The target is a pyrin domain-containing protein from Pomacentridae.

Target sequence: MTTPKEILLRTLEELGKEEFDKFKWYLNQEGVLEDFKSIPKSRLEDANRVNTVDQMVQINGTTNAIKVTEKVLMKMNKIELVRKISRTIKECTGK

Starting nanobody, numbered sequentially along the chain: EVQLVESGGGLVQAGGSLRLSCVASGIDGDLDLMAWYRQPPGNERDWVATINILGTIYADSVKGRFTVSRDNAKNTLYLQMNSLEPEDTATYYCWDIEREIWGQGTLVTVSS

Co-folded model of the target and the binder:
């Protein structure tokens, strides 16, 4: 059974370097993630994908980490990744 | 054939409210991953909100003013728009992200 952190990690692994850097940029933006806590730049600037997933879950909790990821991906127009997350969540909750 | 039809658009004064509906037909299943987009005149489509099984997320420009809800029994997605501003003037589209189907759009005009 895929864990929430594994879902998030697979998602971030689909992003290339520039896209991942932009994803982290969004995580640091106050006002853009109003429903969620922003992640300080010091925790992100040298973070790899695993570290970033851990930071998202630590700061916002598991459910909100997924919502934050979806919001950022929508802003980045990464629709296929949003679709994949939704399908995986349905599979895990529908069993 | 699956189709999405938006309705409820119109002319409204700034500060006013409108409720948009998006009715899905030909659907087998629920509206699990849906979005609202809008296209201001002469501009690209902008994301407004997304609803999934975990809840809703909103673009910052509409947070606190717009609310999305869903009635699966009627296969209908709603967008309640309050405290409308002239900048909200746009054609509003619903989008079934999972099925990759767009509606035809409904025009909202907010006058000052």
């Amino acid at each position: 059974m895929t864990t929430p952190k594994e879902i998030l990690l697979r998602t971030l692994e689909e992003l290339g370097k520039e896209e991942f850097d932009k994803f982290k940029w969004y995580l640091n933006q106050e006002g853009v993630l109003e429903d969620f806590k922003s992640i300080p730049k010091s925790r992100l600037e040298d973070a790899n994908r695993v570290n970033t997933v851990d930071q998202m879950v630590q700061i916002n909790g598991t459910t909100n980490a997924i919502k934050v990821t979806e919001k950022v991906l929508m802003k980045m127009n990464k629709i296929e990744l949003v679709r994949k997350i939704s399908r995986t969540i349905k599979e895990c909750t529908g069993k | 054939e699956v189709q999405l039809v938006e309705s409820g658009g119109g002319l409204v004064q700034a500060g006013g409210s409108l409720r948009l509906s998006c009715v899905a037909s030909g659907i087998d299943g629920d509206l699990d991953l849906m979005a609202w987009y809008r296209q201001p005149p002469g501009n690209e489509r902008d994301w407004v909100a997304t609803i999934n099984i975990l809840g809703t997320i909103y673009a910052d420009s509409v947070k606190g003013r717009f609310t999305v809800s869903r009635d699966n029994a009627k296969n209908t997605l709603y967008l309640q728009m309050n405290s409308l501003e002239p900048e909200d003037t746009a054609t509003y589209y619903c989008w079934d992200i999972e099925r990759e189907i767009w509606g035809q759009g409904t025009l909202v005009t907010v006058s000052s």

All structures here come from models, and every effect on binding is a prediction made by evaluating those interfaces, not a measurement.

The first mutant combines L54W and G55Y in the binder's CDR2, and it is predicted to bind more weakly than the starting design, our initial baseline. L54 rests against target I66 and I89, whereas W54 lies against K67 and E70. Y55 adds hydrogen bonds to the target backbone at E70 and K71 and touches M74, but binder I53 loses target I89. The new contacts apparently do not make up for the lost hydrophobic ones.

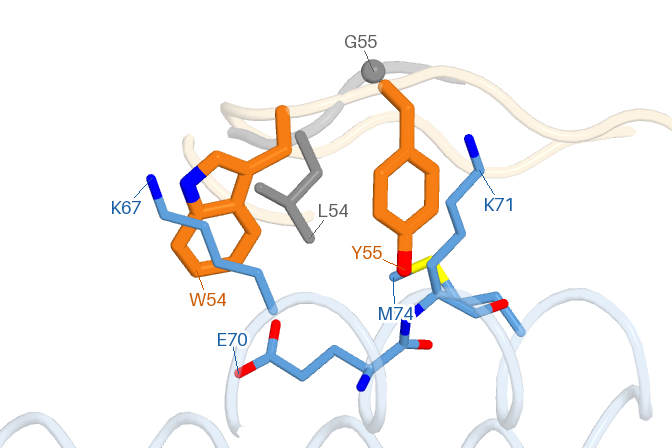
L54W and G55Y near target K67, E70, K71 and M74, with the old binder overlaid on the new pose (old side chains gray, new ones orange, target residues blue). Dashes in these pictures mark polar contacts in a single prediction; a bond that most other predictions lack is treated as absent in the text.

L54A, together with I97T in CDR3, falls far behind in the prediction. No reliable binding pose emerges, so we can only reason from the old contacts. Alanine is probably too short to reach target I66 and I89, and threonine offers less nonpolar surface to target R83. Either could be responsible.

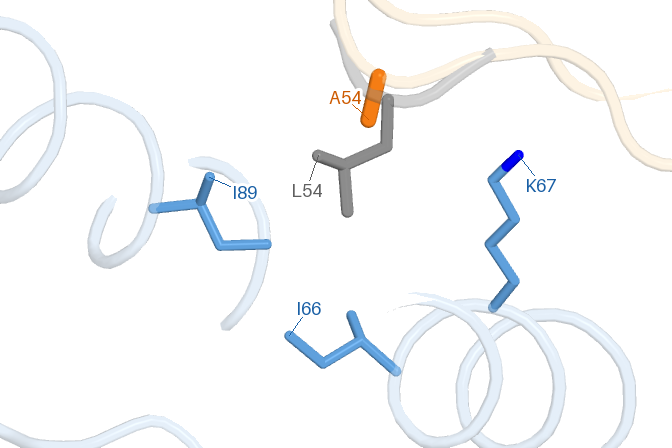
L54A overlaid on the earlier design's pose, with target I66, K67 and I89.

The CDR2 pair I57M and Y58Q is predicted to be harmless, with no real gain, so the baseline stays. M57 keeps isoleucine's contacts with target E70 and K71 but lets go of K67. Q58 only grazes K71, to which Y58 makes a backbone hydrogen bond. A flexible, nonpolar residue thus seems acceptable at 57.

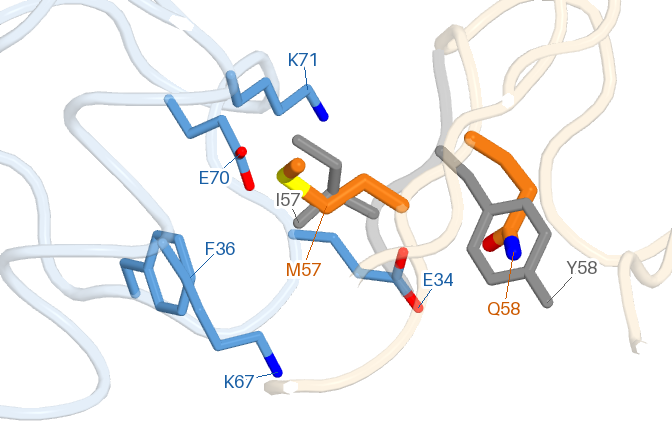
I57M and Y58Q with target E34, F36, K67, E70 and K71.

With L54Q and I57E, the binder is predicted to bind far worse, and its placement becomes uncertain. Both mutations put polar groups where hydrocarbon meets the target: at I66 and I89 for position 54, and along K67, E70 and K71 for position 57. Polar groups are costly to strip of water, which may explain the result.

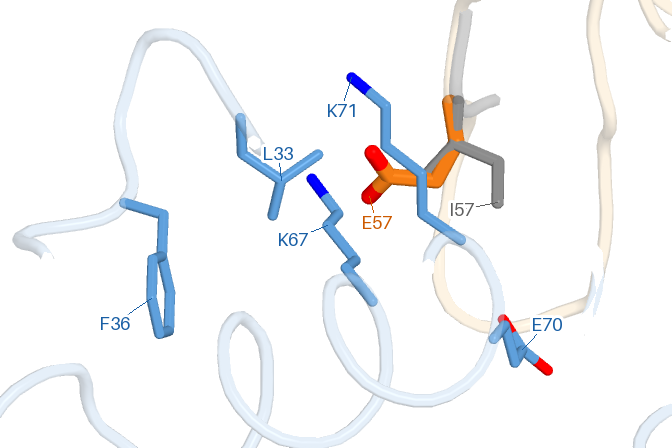
I57E with target L33, F36, K67, E70 and K71.

D32E in CDR1, combined with I57K, underperforms badly in silico. There is no dependable pose to inspect. Glutamate keeps the charge that pairs D32 with target K90, although its extra length could spoil the geometry. K57 would bring a positive charge close to target K67 and K71, a plausible source of repulsion.

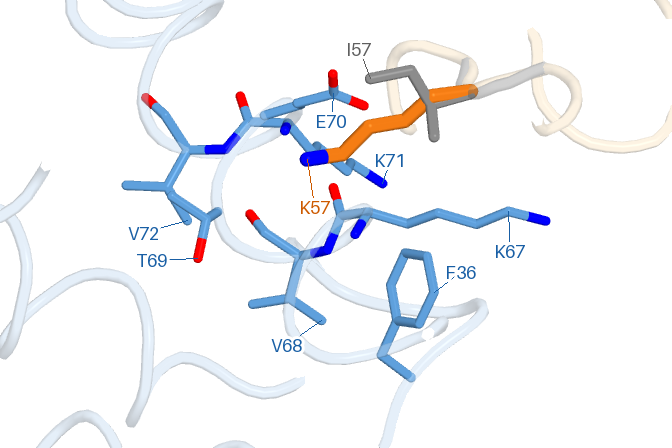
I57K overlaid on the earlier design's pose, with target F36 and K67 through V72.

Y58P in CDR2 and E100D in CDR3 together come out ahead in the prediction, and both enter the baseline. P58 keeps the backbone hydrogen bond to target K71, so that bond does not need the tyrosine ring. D100 retains the salt bridge to target R83, though not the packing. In the binder framework, D60 gains a salt bridge to target K75 and is no longer close to the like-charged E34. Better charge pairing or a stiffer loop may help, but we cannot credit either mutation alone.

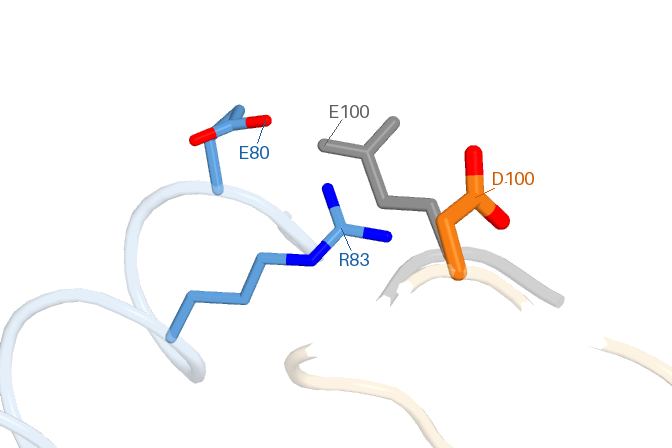
E100D with target E80 and R83.

The mutant carrying L33D in CDR1 and D100I is predicted to bind much more weakly. The model cannot place it with confidence. Binder L33 normally sits against target V82, R83 and S86, where an aspartate would probably bury a charge. Isoleucine at 100 also cannot form the salt bridge to R83, and the two effects are not separable here.

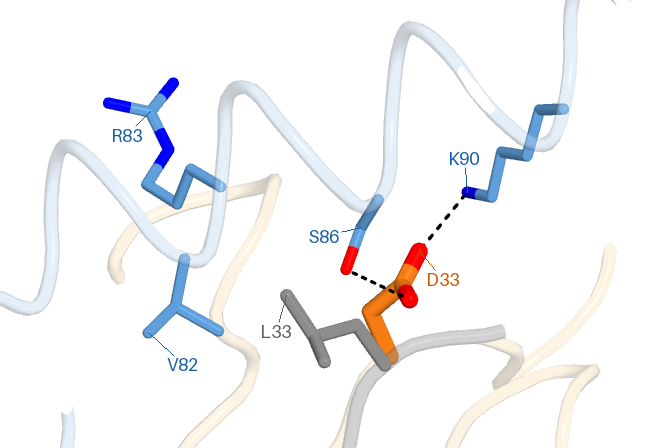
L33D with target V82, R83, S86 and K90.

On its own, I57F is predicted to be harmful. Isoleucine touches target K67, E70 and K71, while phenylalanine keeps only K67. Those charged residues have hydrocarbon stems, and a rigid ring seems to fit along them less well than an aliphatic side chain.

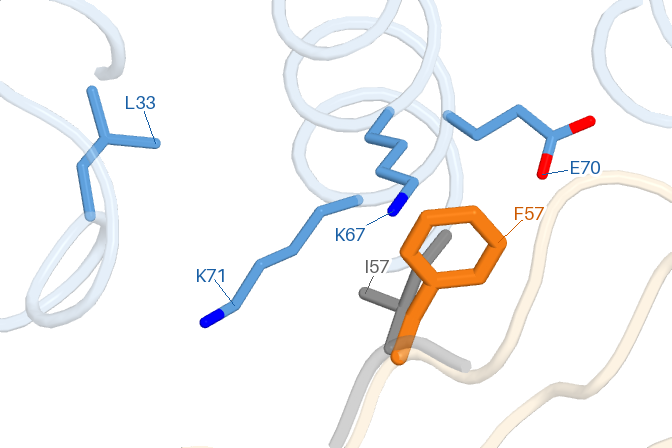
I57F with target L33, K67, E70 and K71.

Pairing I53Q with I57Y in CDR2 leaves the binder far behind in the prediction. No trustworthy pose is found. Glutamine makes the contact with target I89 and K90 more polar, and tyrosine may share phenylalanine's poor fit at 57.

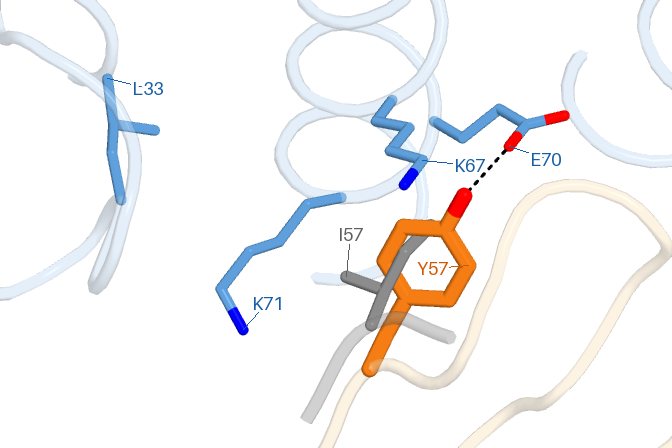
I57Y with target L33, K67, E70 and K71.

Two CDR1 mutations, D32G and L33I, give a mutant that underperforms in silico. Glycine gives up both the packing and the salt bridge with target K90. I33 reaches only S86, where leucine also covers target V82 and R83, so even an isomer may not be an equal substitute. Binder I53 loses target I89 and K90 as well.

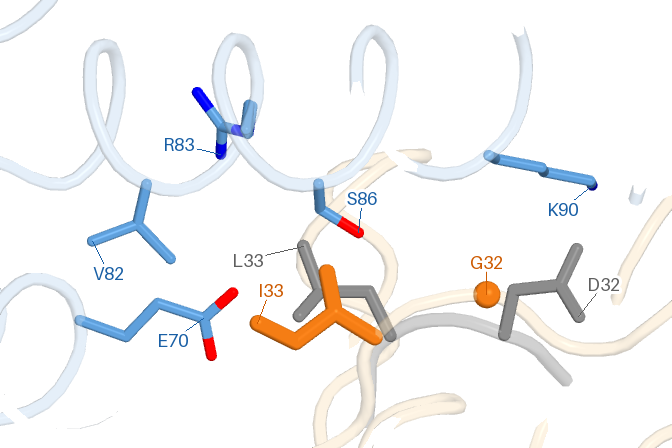
D32G and L33I with target E70, V82, R83, S86 and K90.

A59R, in CDR2, is predicted to bind worse. Neither alanine nor arginine makes a lasting contact with the target. Binder D60 moves back toward the negative target E34, but binder L54 gains a backbone hydrogen bond to target K67, so the contacts give no clear explanation.

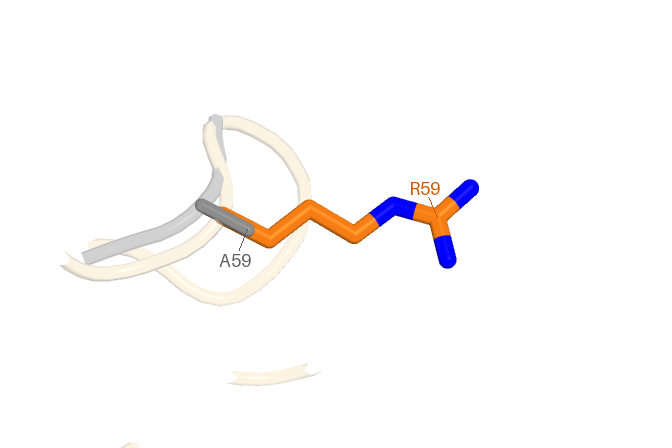
A59R, with no target residue near enough to be drawn.

Turning two acids into amides, with D32Q in CDR1 and E98Q in CDR3, is predicted to be harmful. Both acids form salt bridges with target K90. Q32 still leans on that lysine without the charge pairing, and Q98 merely brushes target R83, S86 and R87. This suggests that negative charge matters beside this basic stretch of helix.

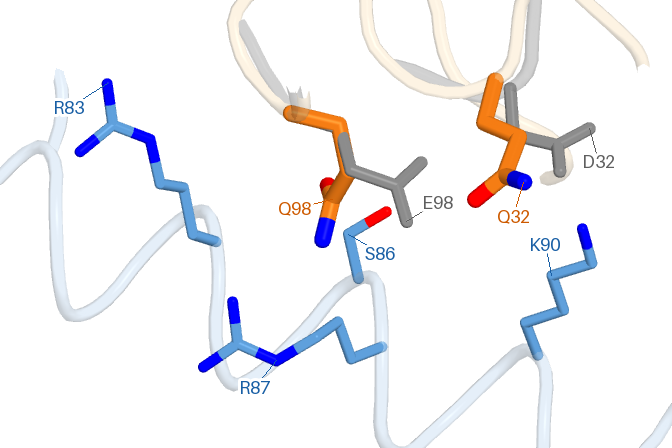
D32Q and E98Q with target R83, S86, R87 and K90.

I53F alone is predicted to bind more weakly. The ring keeps target K90 but trades I89 for T93. Binder E98 gains a salt bridge to target R87, which does not appear to offset the loss of a hydrophobic partner.

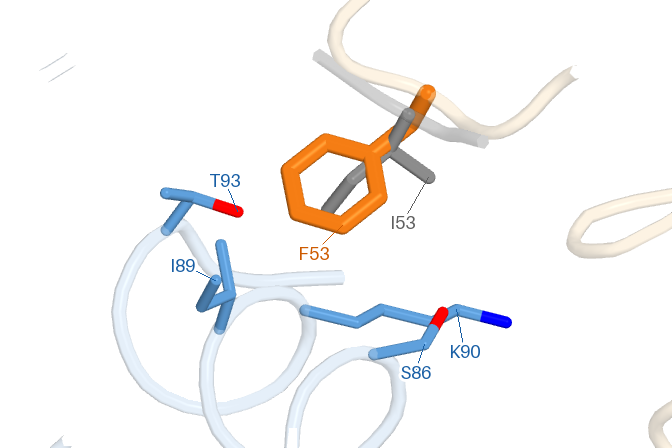
I53F with target S86, I89, K90 and T93.

At the same position, I53P also comes out behind in the prediction. Proline only skims target S86, I89 and K90, and binder D60 loses its salt bridge to target K75. Both a larger and a smaller residue give up close contact with I89, suggesting that isoleucine has the shape this spot needs.

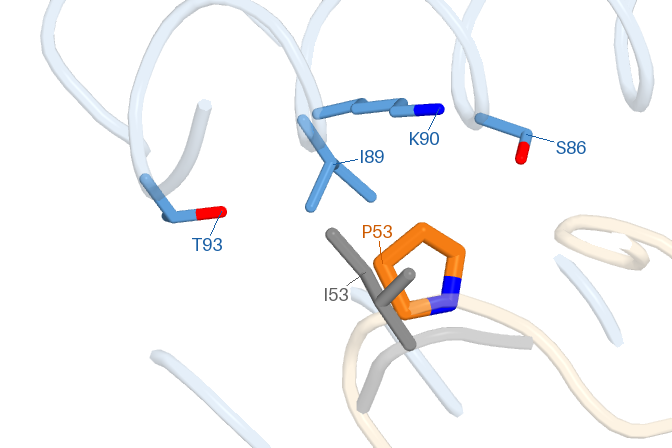
I53P with target S86, I89, K90 and T93.

The combination of T56P in CDR2 and D100M outperforms the baseline in silico, and both mutations are carried forward. P56, like threonine, has only slight contact with target K67, so any benefit may come from restraining the loop. M100 replaces the salt bridge to target R83 with packing against it. Binder E98 gains a backbone hydrogen bond to R83 and a salt bridge to target R87. An acid at 100 therefore seems dispensable, although each mutation's share is unknown.

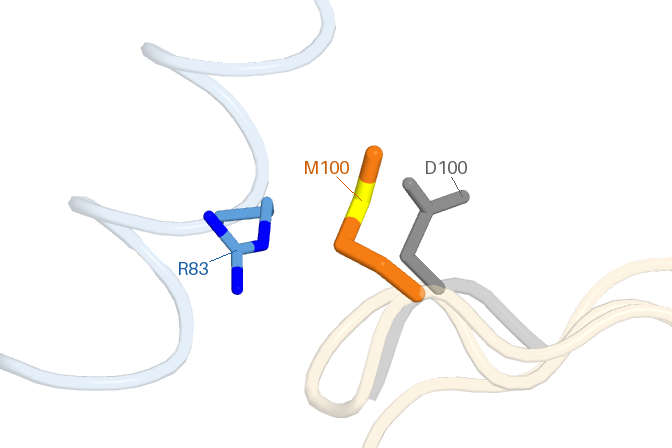
D100M with target R83.

N52S, in CDR2, is predicted to bind far more tightly and joins the baseline. Serine hydrogen-bonds to target E70, just as asparagine does. Binder E98 switches its salt bridge from target R87 to K90, while binder W47 and I57 lose target K71 and K67, respectively. The smaller side chain may let the loop settle more comfortably, but the contacts do not account for so large a gain.

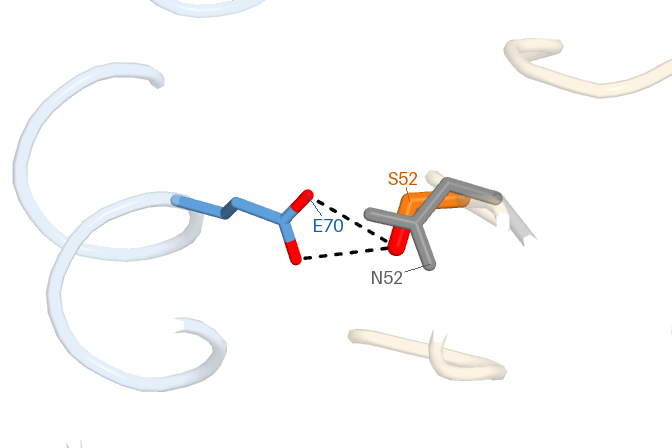
N52S with target E70.

Introducing L33F and I53H is predicted to be very harmful. F33 keeps target V82 and S86 but loses R83, and H53 keeps I89 but loses S86 and K90. Binder L54 also parts from target I89, and binder I57 from E70. The two rings probably displace the loops, although framework residues Y37 and W47 gain contacts.

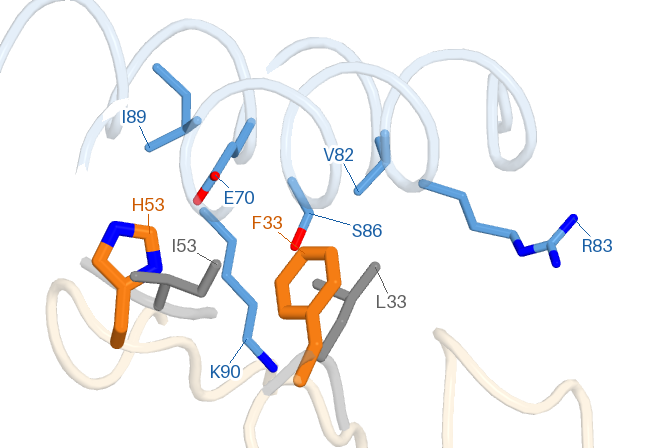
L33F and I53H with target E70, V82, R83, S86, I89 and K90.

The single mutation I57D is predicted to bind far worse. Aspartate forms a salt bridge with target K71 but loses isoleucine's packing against E70, and binder K63 loses its hydrogen bond to the target backbone at G31. A new charge pair seems a poor exchange for nonpolar contact, especially with the negative E70 nearby.

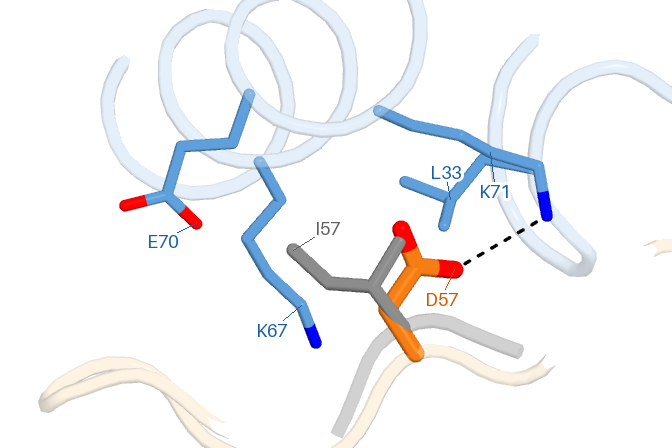
I57D with target L33, K67, E70 and K71.

The best design overall carries N52S, T56P, Y58P and E100M. It is predicted to bind far better than the starting nanobody, with a confidently modelled interface.

Final sequence: EVQLVESGGGLVQAGGSLRLSCVASGIDGDLDLMAWYRQPPGNERDWVATISILGPIPADSVKGRFTVSRDNAKNTLYLQMNSLEPEDTATYYCWDIERMIWGQGTLVTVSS

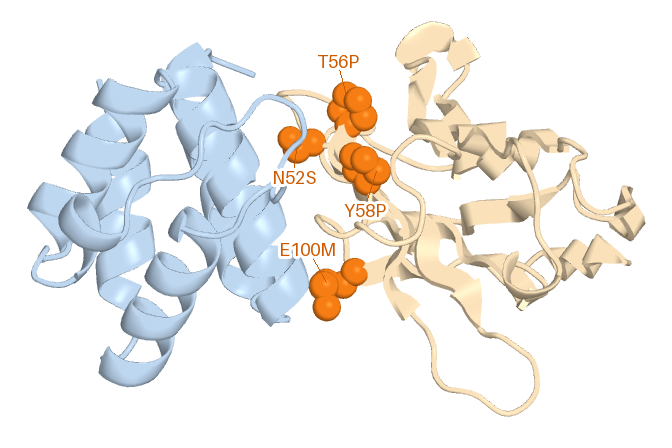
The final complex, with the target pale blue, the binder pale orange and the side chains that differ from the start shown as orange spheres.

For this target, the predictions favor medium-sized aliphatic side chains at the center of the interface. Binder L33 covers target V82, R83 and S86, binder I53 and L54 share target I89, and binder I57 lies along target E70 and K71. Binder W47, W95 and I97 add contacts with target M74, I79 and R83, although their individual contributions are untested.

Around that center, the predictions favor acids facing lysines: binder D32 and E98 with target K90, and binder D60 with target K71 and K75. The clearest single gain comes from serine at 52, a small hydrogen-bonding partner for target E70. Prolines at 56 and 58 and methionine at 100 suit the model, with the caveat that each arrives in a double mutant.

The predictions disfavor aromatic, polar or charged replacements at binder positions 33, 53, 54 and 57, though much of that evidence also comes from paired mutations. They likewise argue against proline at 53, arginine at 59 and neutralizing both acids that face target K90.